# Fitting a helical minibinder to a nucleoid-associated protein

The surface covered by this binder runs from a short loop, along a strand and across one face of a helix. Leucines and valines fill its middle, with charged side chains around the rim. It belongs to the nucleoid-associated protein SAMN04489747_0248 from Actinomycetes.

Target sequence: MLPEGTDMSGLLAQAQAMQSQMMQAQEELAEATVEGTAGGGLVTATMSGTGELLSLAISPEACDPADTESLADMVVAAVRDASNKGQALAAAKMGPLAGGLGF

The minibinder has 69 residues. Its first helix lies mainly against the target's loop and strand, and its second follows the target's helix.

Starting design: SEEMILAAYRVALGAARGRHRNHRRVLAEALDGEEPASEALRQIDREFDEEERRLARAYAEILRRHRAS

This is the structural model for those sequences.
């Protein structure tokens, strides 16, 4: 809800500045990385602050042909752990900006 | 405005689908198409399907409240 009497050109300038700041924060998040792990470190997922999965490292010890379901579970868990850390980083960087735009 | 709400939904949906494709690609490559890749991909697909359903419900509610005002 916009305040009564808000000048339209001032409001537009404010919205454009917030959009620019959000774009800059997104660029910084895209450059940041986080790591998620599972299986005591047998699987490590590296993810950007924007949620892009950059790589997976899988230890040979995690590759048991008799138990492929455990490896799949560790992969998903590592990705989820990285995603949680990335979301925390994004919240820390975007929180002030989101409050201004009502995300 | 209703147009802004719908545009925001399309952006959020596109972002979720982009992350989904990226995660599927990296998992498939890292597991080289082995059986664990199939299991991990199914779990990832379920998680993104749930995310898309949550997005759709959230934006439907926002739109409903806007139309009622």
């Amino acid at each position: 809800m916009l305040p009564e009497g808000t000048d339209m050109s001032g409001l537009l300038a404010q919205a454009q500045a917030m959009q620019s700041q959000m774009m800059q924060a997104q660029e910084e998040l895209a450059e940041a990385t986080v790591e998620g792990t599972a299986g005591g470190g047998l699987v490590t997922a590296t993810m950007s602050g924007t949620g892009e999965l950059l790589s997976l490292a899988i230890s040979p010890e995690a590759c048991d042909p008799a138990d492929t379901e455990s490896l799949a579970d560790m992969v998903v868990a590592a990705v989820r752990d990285a995603s949680n850390k990335g979301q925390a980083l994004a919240a820390a960087k975007m929180g002030p900006l989101a409050g201004g735009l009502g995300f | 405005s209703e147009e802004m709400i719908l545009a925001a939904y399309r952006v959020a949906l596109g972002a979720a689908r982009g992350r989904h494709r990226n995660h599927r690609r990296v998992l498939a490559e890292a597991l080289d198409g082995e059986e664990p890749a199939s299991e991990a991909l199914r779990q990832i697909d379920r998680e993104f399907d749930e995310e898309e359903r949550r997005l759709a419900r959230a934006y439907a509610e926002i739109l409903r409240r806007h139309r009622a005002s």

All structures and binding outcomes here come from computational prediction, with no laboratory measurement behind them. Each design makes one replacement in the current lead, the best binder so far, and is compared with it.

## Contacts along both helices

What happens when R19→E reverses a charge on the binder's first helix?

Result: The modelled interface deteriorates. R19 rests against G51 in the target's loop, while the glutamate variant cannot be placed reliably. Arginine's reach, its positive charge or both may matter here.

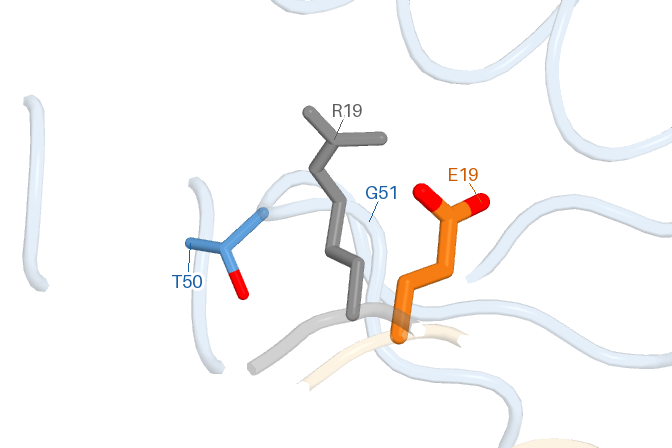
R19→E near target T50 and G51, with the old side chain gray, the new one orange and target residues blue. Throughout, dashed lines are the polar contacts of just the one model drawn; the text counts only contacts that most of the models share.

How does the second helix respond to E39→P?

Result: This design is predicted to bind worse. E39 touches target E69 and A72 and hydrogen-bonds to the E69 backbone. Proline has no polar side chain and tends to disturb helices, which may explain why the binder's position becomes uncertain.

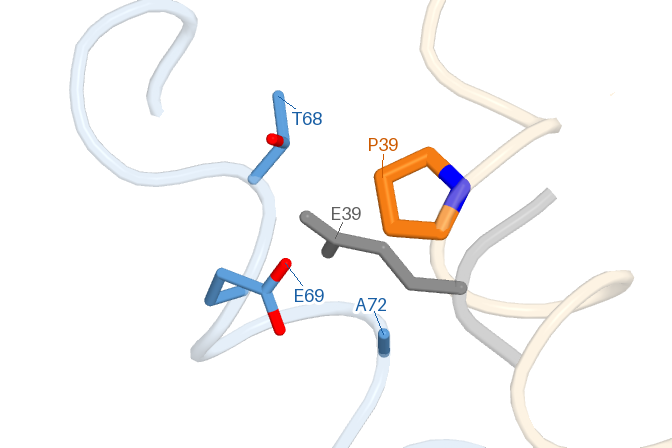
E39→P beside target T68, E69 and A72.

What does a larger hydrophobic side chain do next door, with A40→L?

Result: Predicted binding is worse. The small A40 sits against target A72, and with leucine no dependable arrangement emerges. The helices may approach too closely for the extra bulk.

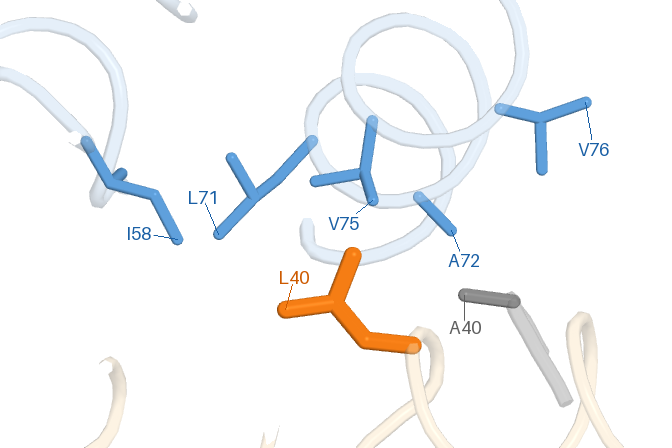
A40→L with target L71, A72, V75 and V76.

How does L27→K fare on the first helix?

Result: The modelled interface deteriorates. L27 nestles against target L56 and V75, whereas the lysine variant has no clear placement. Burying a charge among those nonpolar side chains is probably costly.

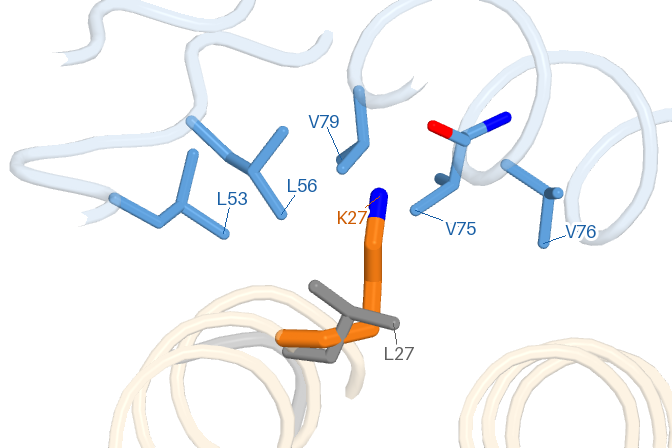
L27→K laid onto the earlier design's pose, near target L53, L56 and V75.

And L31→H, one helical turn along?

Result: The variant is predicted to bind worse, so the starting design remains the current lead. L31 meets I58 on the target's strand. Histidine leaves the docking uncertain, perhaps because its polar ring is a poor partner for a hydrophobic surface.

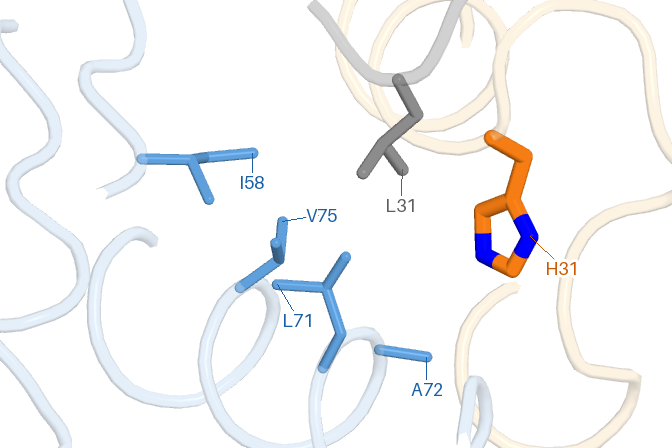
L31→H near target I58, L71 and V75.

## The charged rim and a site outside the interface

What comes of shortening an acidic side chain with E47→D?

Result: The modelled interface improves greatly, and this design becomes the current lead. Both glutamate and aspartate form a salt bridge, a pairing of opposite charges, with target R80. Aspartate is one carbon shorter and may hold that pairing with less loss of flexibility. Meanwhile, binder E39 gives up its hydrogen bond and packing with target E69, so those appear dispensable.

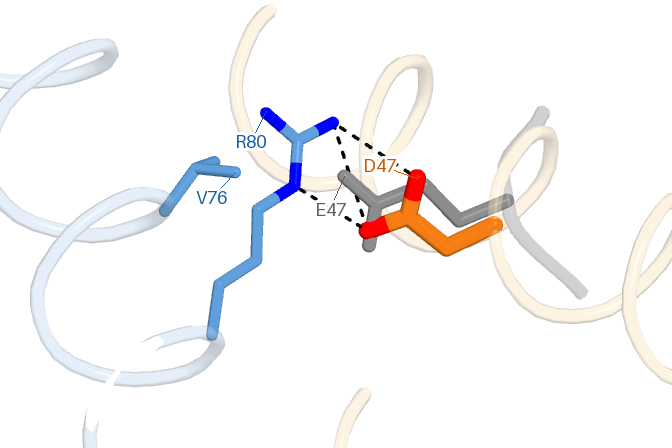
E47→D beside target V76 and R80.

Does A8→M, near the start of the first helix, make a difference?

Result: The design is predicted to bind better, and M8 joins D47 in the current lead. Neither alanine nor methionine makes steady contact with the target, so the contacts do not explain the gain.

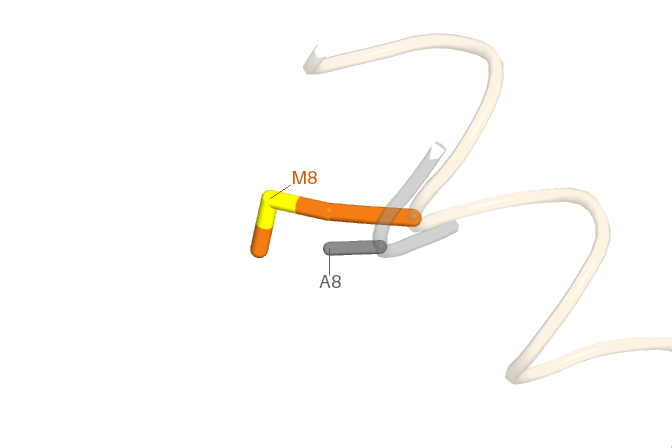
A8→M, with no target residue close enough to be drawn.

## Facing the target's loop and helix

What does an aromatic ring bring with R19→Y?

Result: The modelled interface deteriorates sharply. Arginine lies against target G51, but the tyrosine variant finds no convincing position. As with glutamate, the loss of a long, positively charged side chain could be responsible.

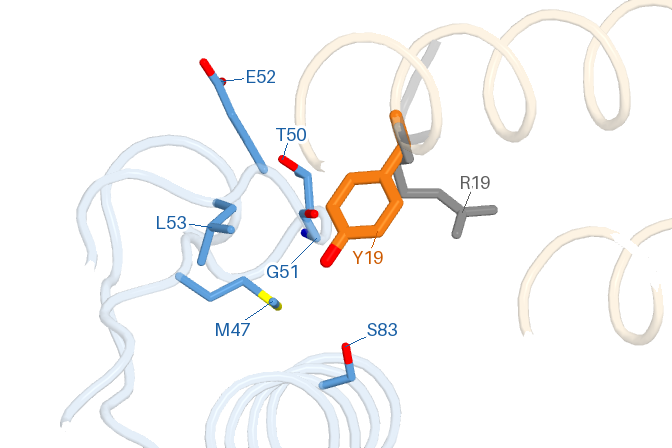
R19→Y laid onto the earlier design's pose, near target T50, G51 and E52.

How does A40→L behave now that D47 and M8 are present?

Result: It is predicted to bind far worse. Alanine's contact with target A72 again gives way to an uncertain complex. Seeing this in two backgrounds strengthens the inference that space here is tight.

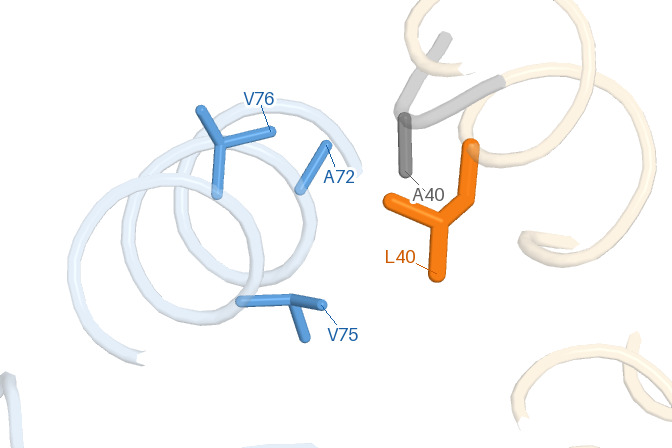
A40→L facing target A72, V75 and V76.

What follows when N22→Y exchanges a small amide for a ring?

Result: Predicted binding is much worse. N22 fits against target E52 and L53 and hydrogen-bonds to the L53 backbone. Such bonds demand precise distances and angles, which the much longer tyrosine may not meet, though its model is too uncertain to show this.

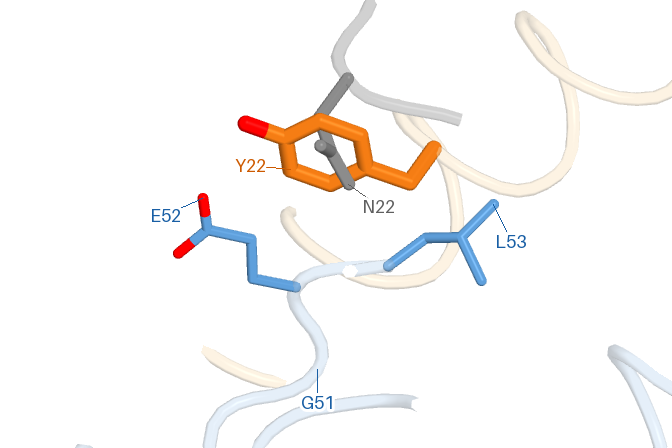
N22→Y beside target G51, E52 and L53.

What about the neighbouring replacement, H23→M?

Result: The modelled interface deteriorates badly. H23 both hydrogen-bonds to the backbone of target G51 and leans on L53. The methionine variant has no trustworthy placement, possibly because its side chain offers nonpolar contact but cannot donate that bond.

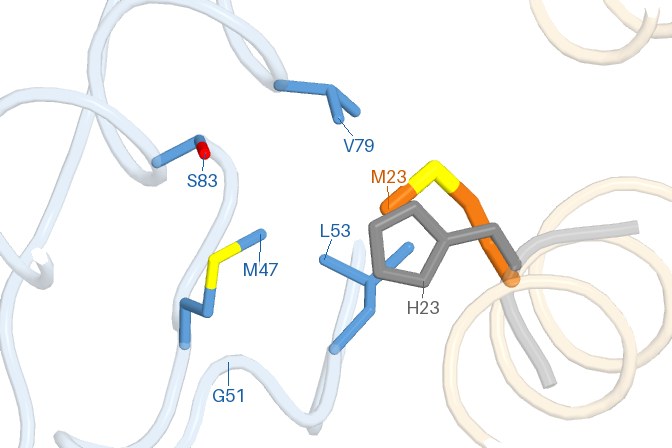
H23→M among target M47, G51, L53 and V79.

On the second helix, what is the effect of turning an amide into an acid with Q43→E?

Result: Predicted binding is essentially unchanged, and the current lead keeps Q43. Glutamate still touches target V76 but trades the hydrogen bond to target D73 for a salt bridge with R80. Binder I44 gains contact with target V79, while binder A40 loses target A72. These gains and losses plausibly cancel.

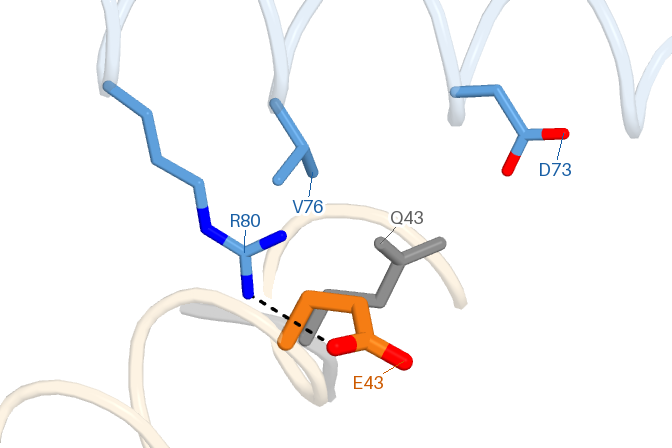
Q43→E with target D73, V76 and R80.

How does A40→P, a compact but rigid replacement, turn out?

Result: The design is predicted to bind far worse. Proline keeps alanine's contact with target A72 and adds L71, but the binder shifts. Its V26 and E39 now reach target L56 and T68, respectively. However, its R19 leaves target G51, H23 loses the hydrogen bond to that glycine, and L31 parts from target L71. A local gain in packing seems to cost alignment across the interface.

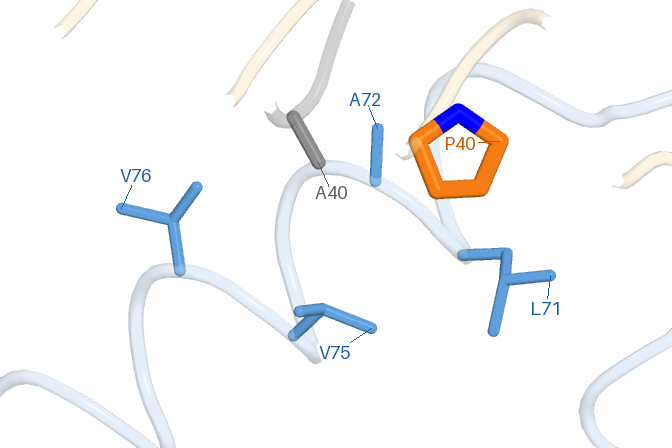
A40→P near target L71, A72, V75 and V76.

Back at the loop, what does H23→L do?

Result: The modelled interface deteriorates steeply, and the binder's placement becomes unclear. Leucine could in principle replace histidine's contact with target L53. Like methionine, though, it has no side-chain group to bond with the backbone of target G51, a likely reason for the drop.

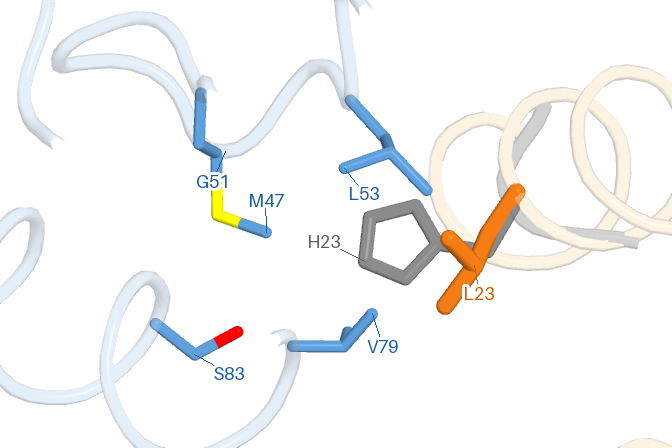
H23→L laid onto the earlier design's pose, near target M47, G51 and L53.

How does a polar ring compare with the amide in N22→H?

Result: This variant is expected to bind much worse. N22 touches target E52 and L53 and bonds to the latter's backbone, while histidine yields no reliable complex. Since histidine can also hydrogen-bond, that ability alone appears insufficient.

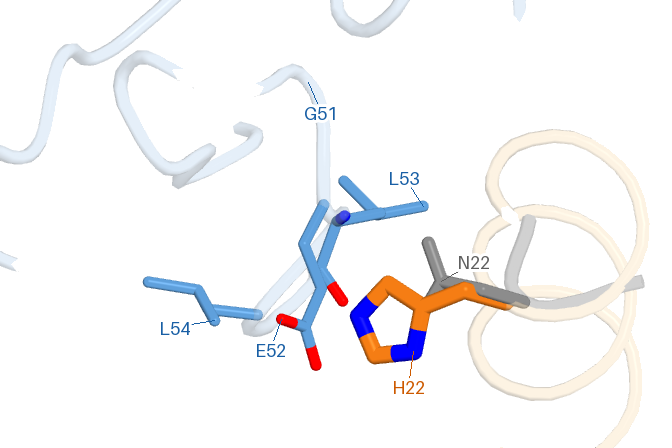
N22→H laid onto the earlier design's pose, beside target G51, E52, L53 and L54.

What if H23→E introduces an acid at the loop?

Result: The modelled interface deteriorates severely. Histidine's hold on target G51 and L53 gives way to an ill-defined arrangement. Charged glutamate cannot donate a hydrogen bond to a backbone carbonyl, so a missing donor could account for methionine, leucine and glutamate alike.

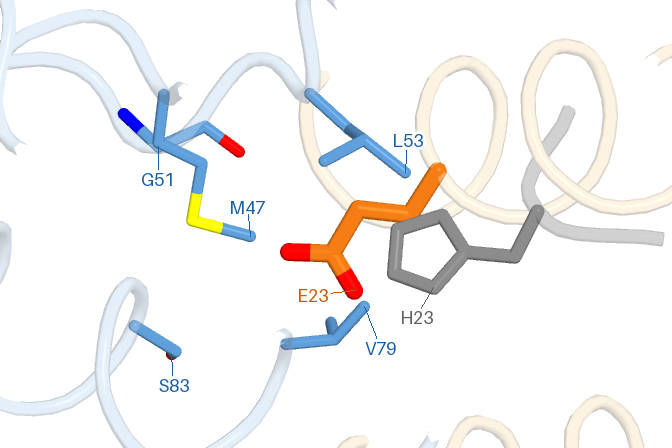
H23→E among target M47, G51, L53 and S83.

## The hydrophobic middle and the adjoining loop

What changes when L27→I moves a side chain's branch point?

Result: The modelled interface improves, and I27 is carried forward with D47 and M8. Isoleucine keeps leucine's contacts with target L56 and V75, and binder V26 now touches L56 as well. Unlike lysine, it preserves the patch's nonpolar character, and its shape may let the helix settle more snugly.

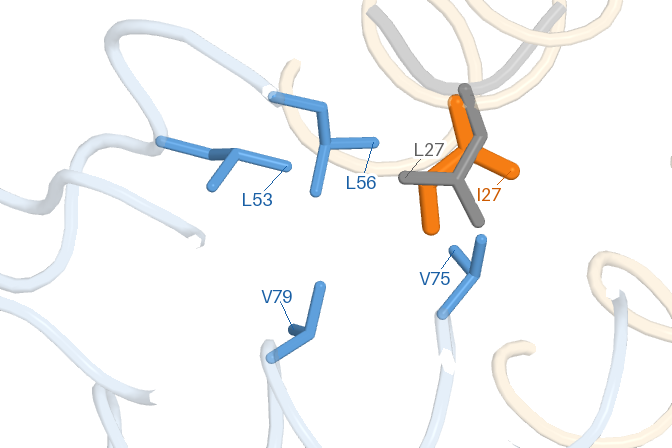
L27→I with target L53, L56, V75 and V79.

With I27 in place, how does N22→Y fare?

Result: It is again predicted to bind far worse. Asparagine lies against target E52 and L53 with its backbone hydrogen bond intact, while the tyrosine variant still cannot be positioned with confidence. The nearby repacking apparently does little to accommodate the ring.

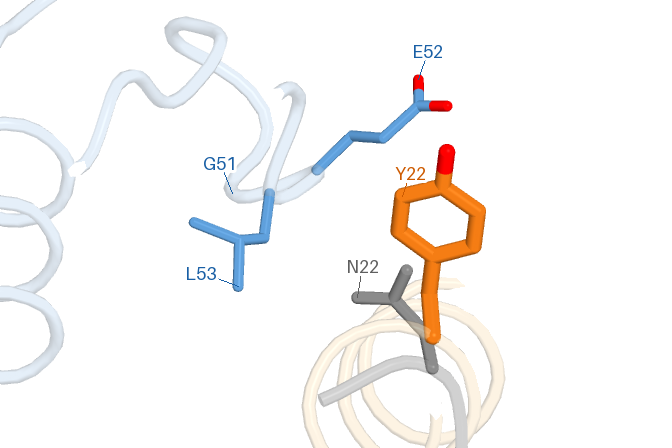
N22→Y near target G51, E52 and L53.

And N22→H in the same background?

Result: The modelled interface deteriorates greatly, so N22 stays. This time histidine reproduces asparagine's contacts with target E52 and L53, including the backbone hydrogen bond. The contacts therefore do not explain the loss, although every variant at this position is consistent with a preference for the smaller amide.

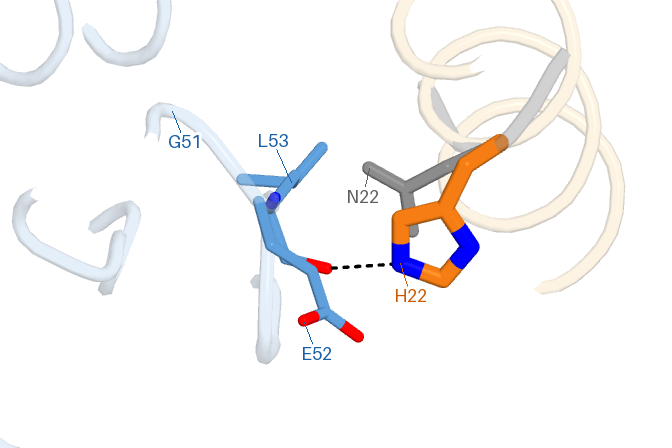
N22→H next to target G51, E52 and L53.

## The whole interface

The best design of the series is A8→M + L27→I + E47→D. Its complex is modelled with confidence, and it is predicted to bind far better than the starting design.

Final design: SEEMILAMYRVALGAARGRHRNHRRVIAEALDGEEPASEALRQIDRDFDEEERRLARAYAEILRRHRAS

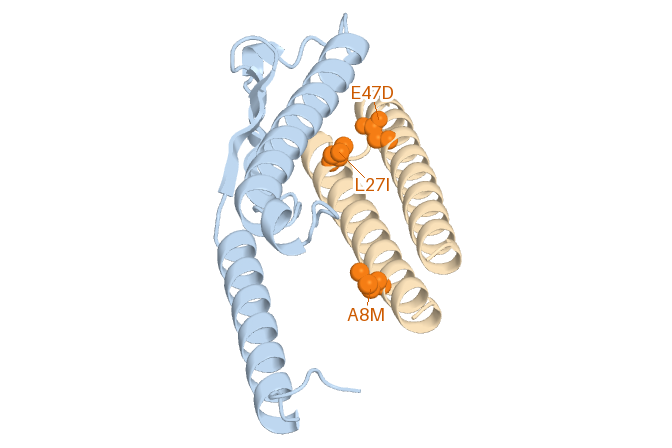
The final complex, with the target pale blue, the binder pale orange and side chains that differ from the start as orange spheres.

At the target's loop, the predictions favor polar side chains that fit its backbone: binder N22 bonding to target L53 and binder H23 to target G51, with R19 alongside. In the middle they favor aliphatic residues. Binder V26, I27, A30 and L31 together cover target L53, S55, L56, L71 and V75, with isoleucine preferred over leucine at 27.

Along the target's helix, binder P36 meets T68 and L71, while binder E39 and the small A40 meet A72. Binder Q43 and I44 cover target V76, and glutamate serves about as well as glutamine at 43. Opposite target R80, the predictions strongly favor the shorter acid, D47. They also favor M8, for reasons the contacts do not reveal.

The replacements to avoid, according to these models, are rings at binder position 22, side chains that cannot donate a hydrogen bond at 23, and glutamate or tyrosine at 19. The same goes for lysine at 27 or histidine at 31 in the hydrophobic middle, extra bulk at 40, and proline at 39 or 40.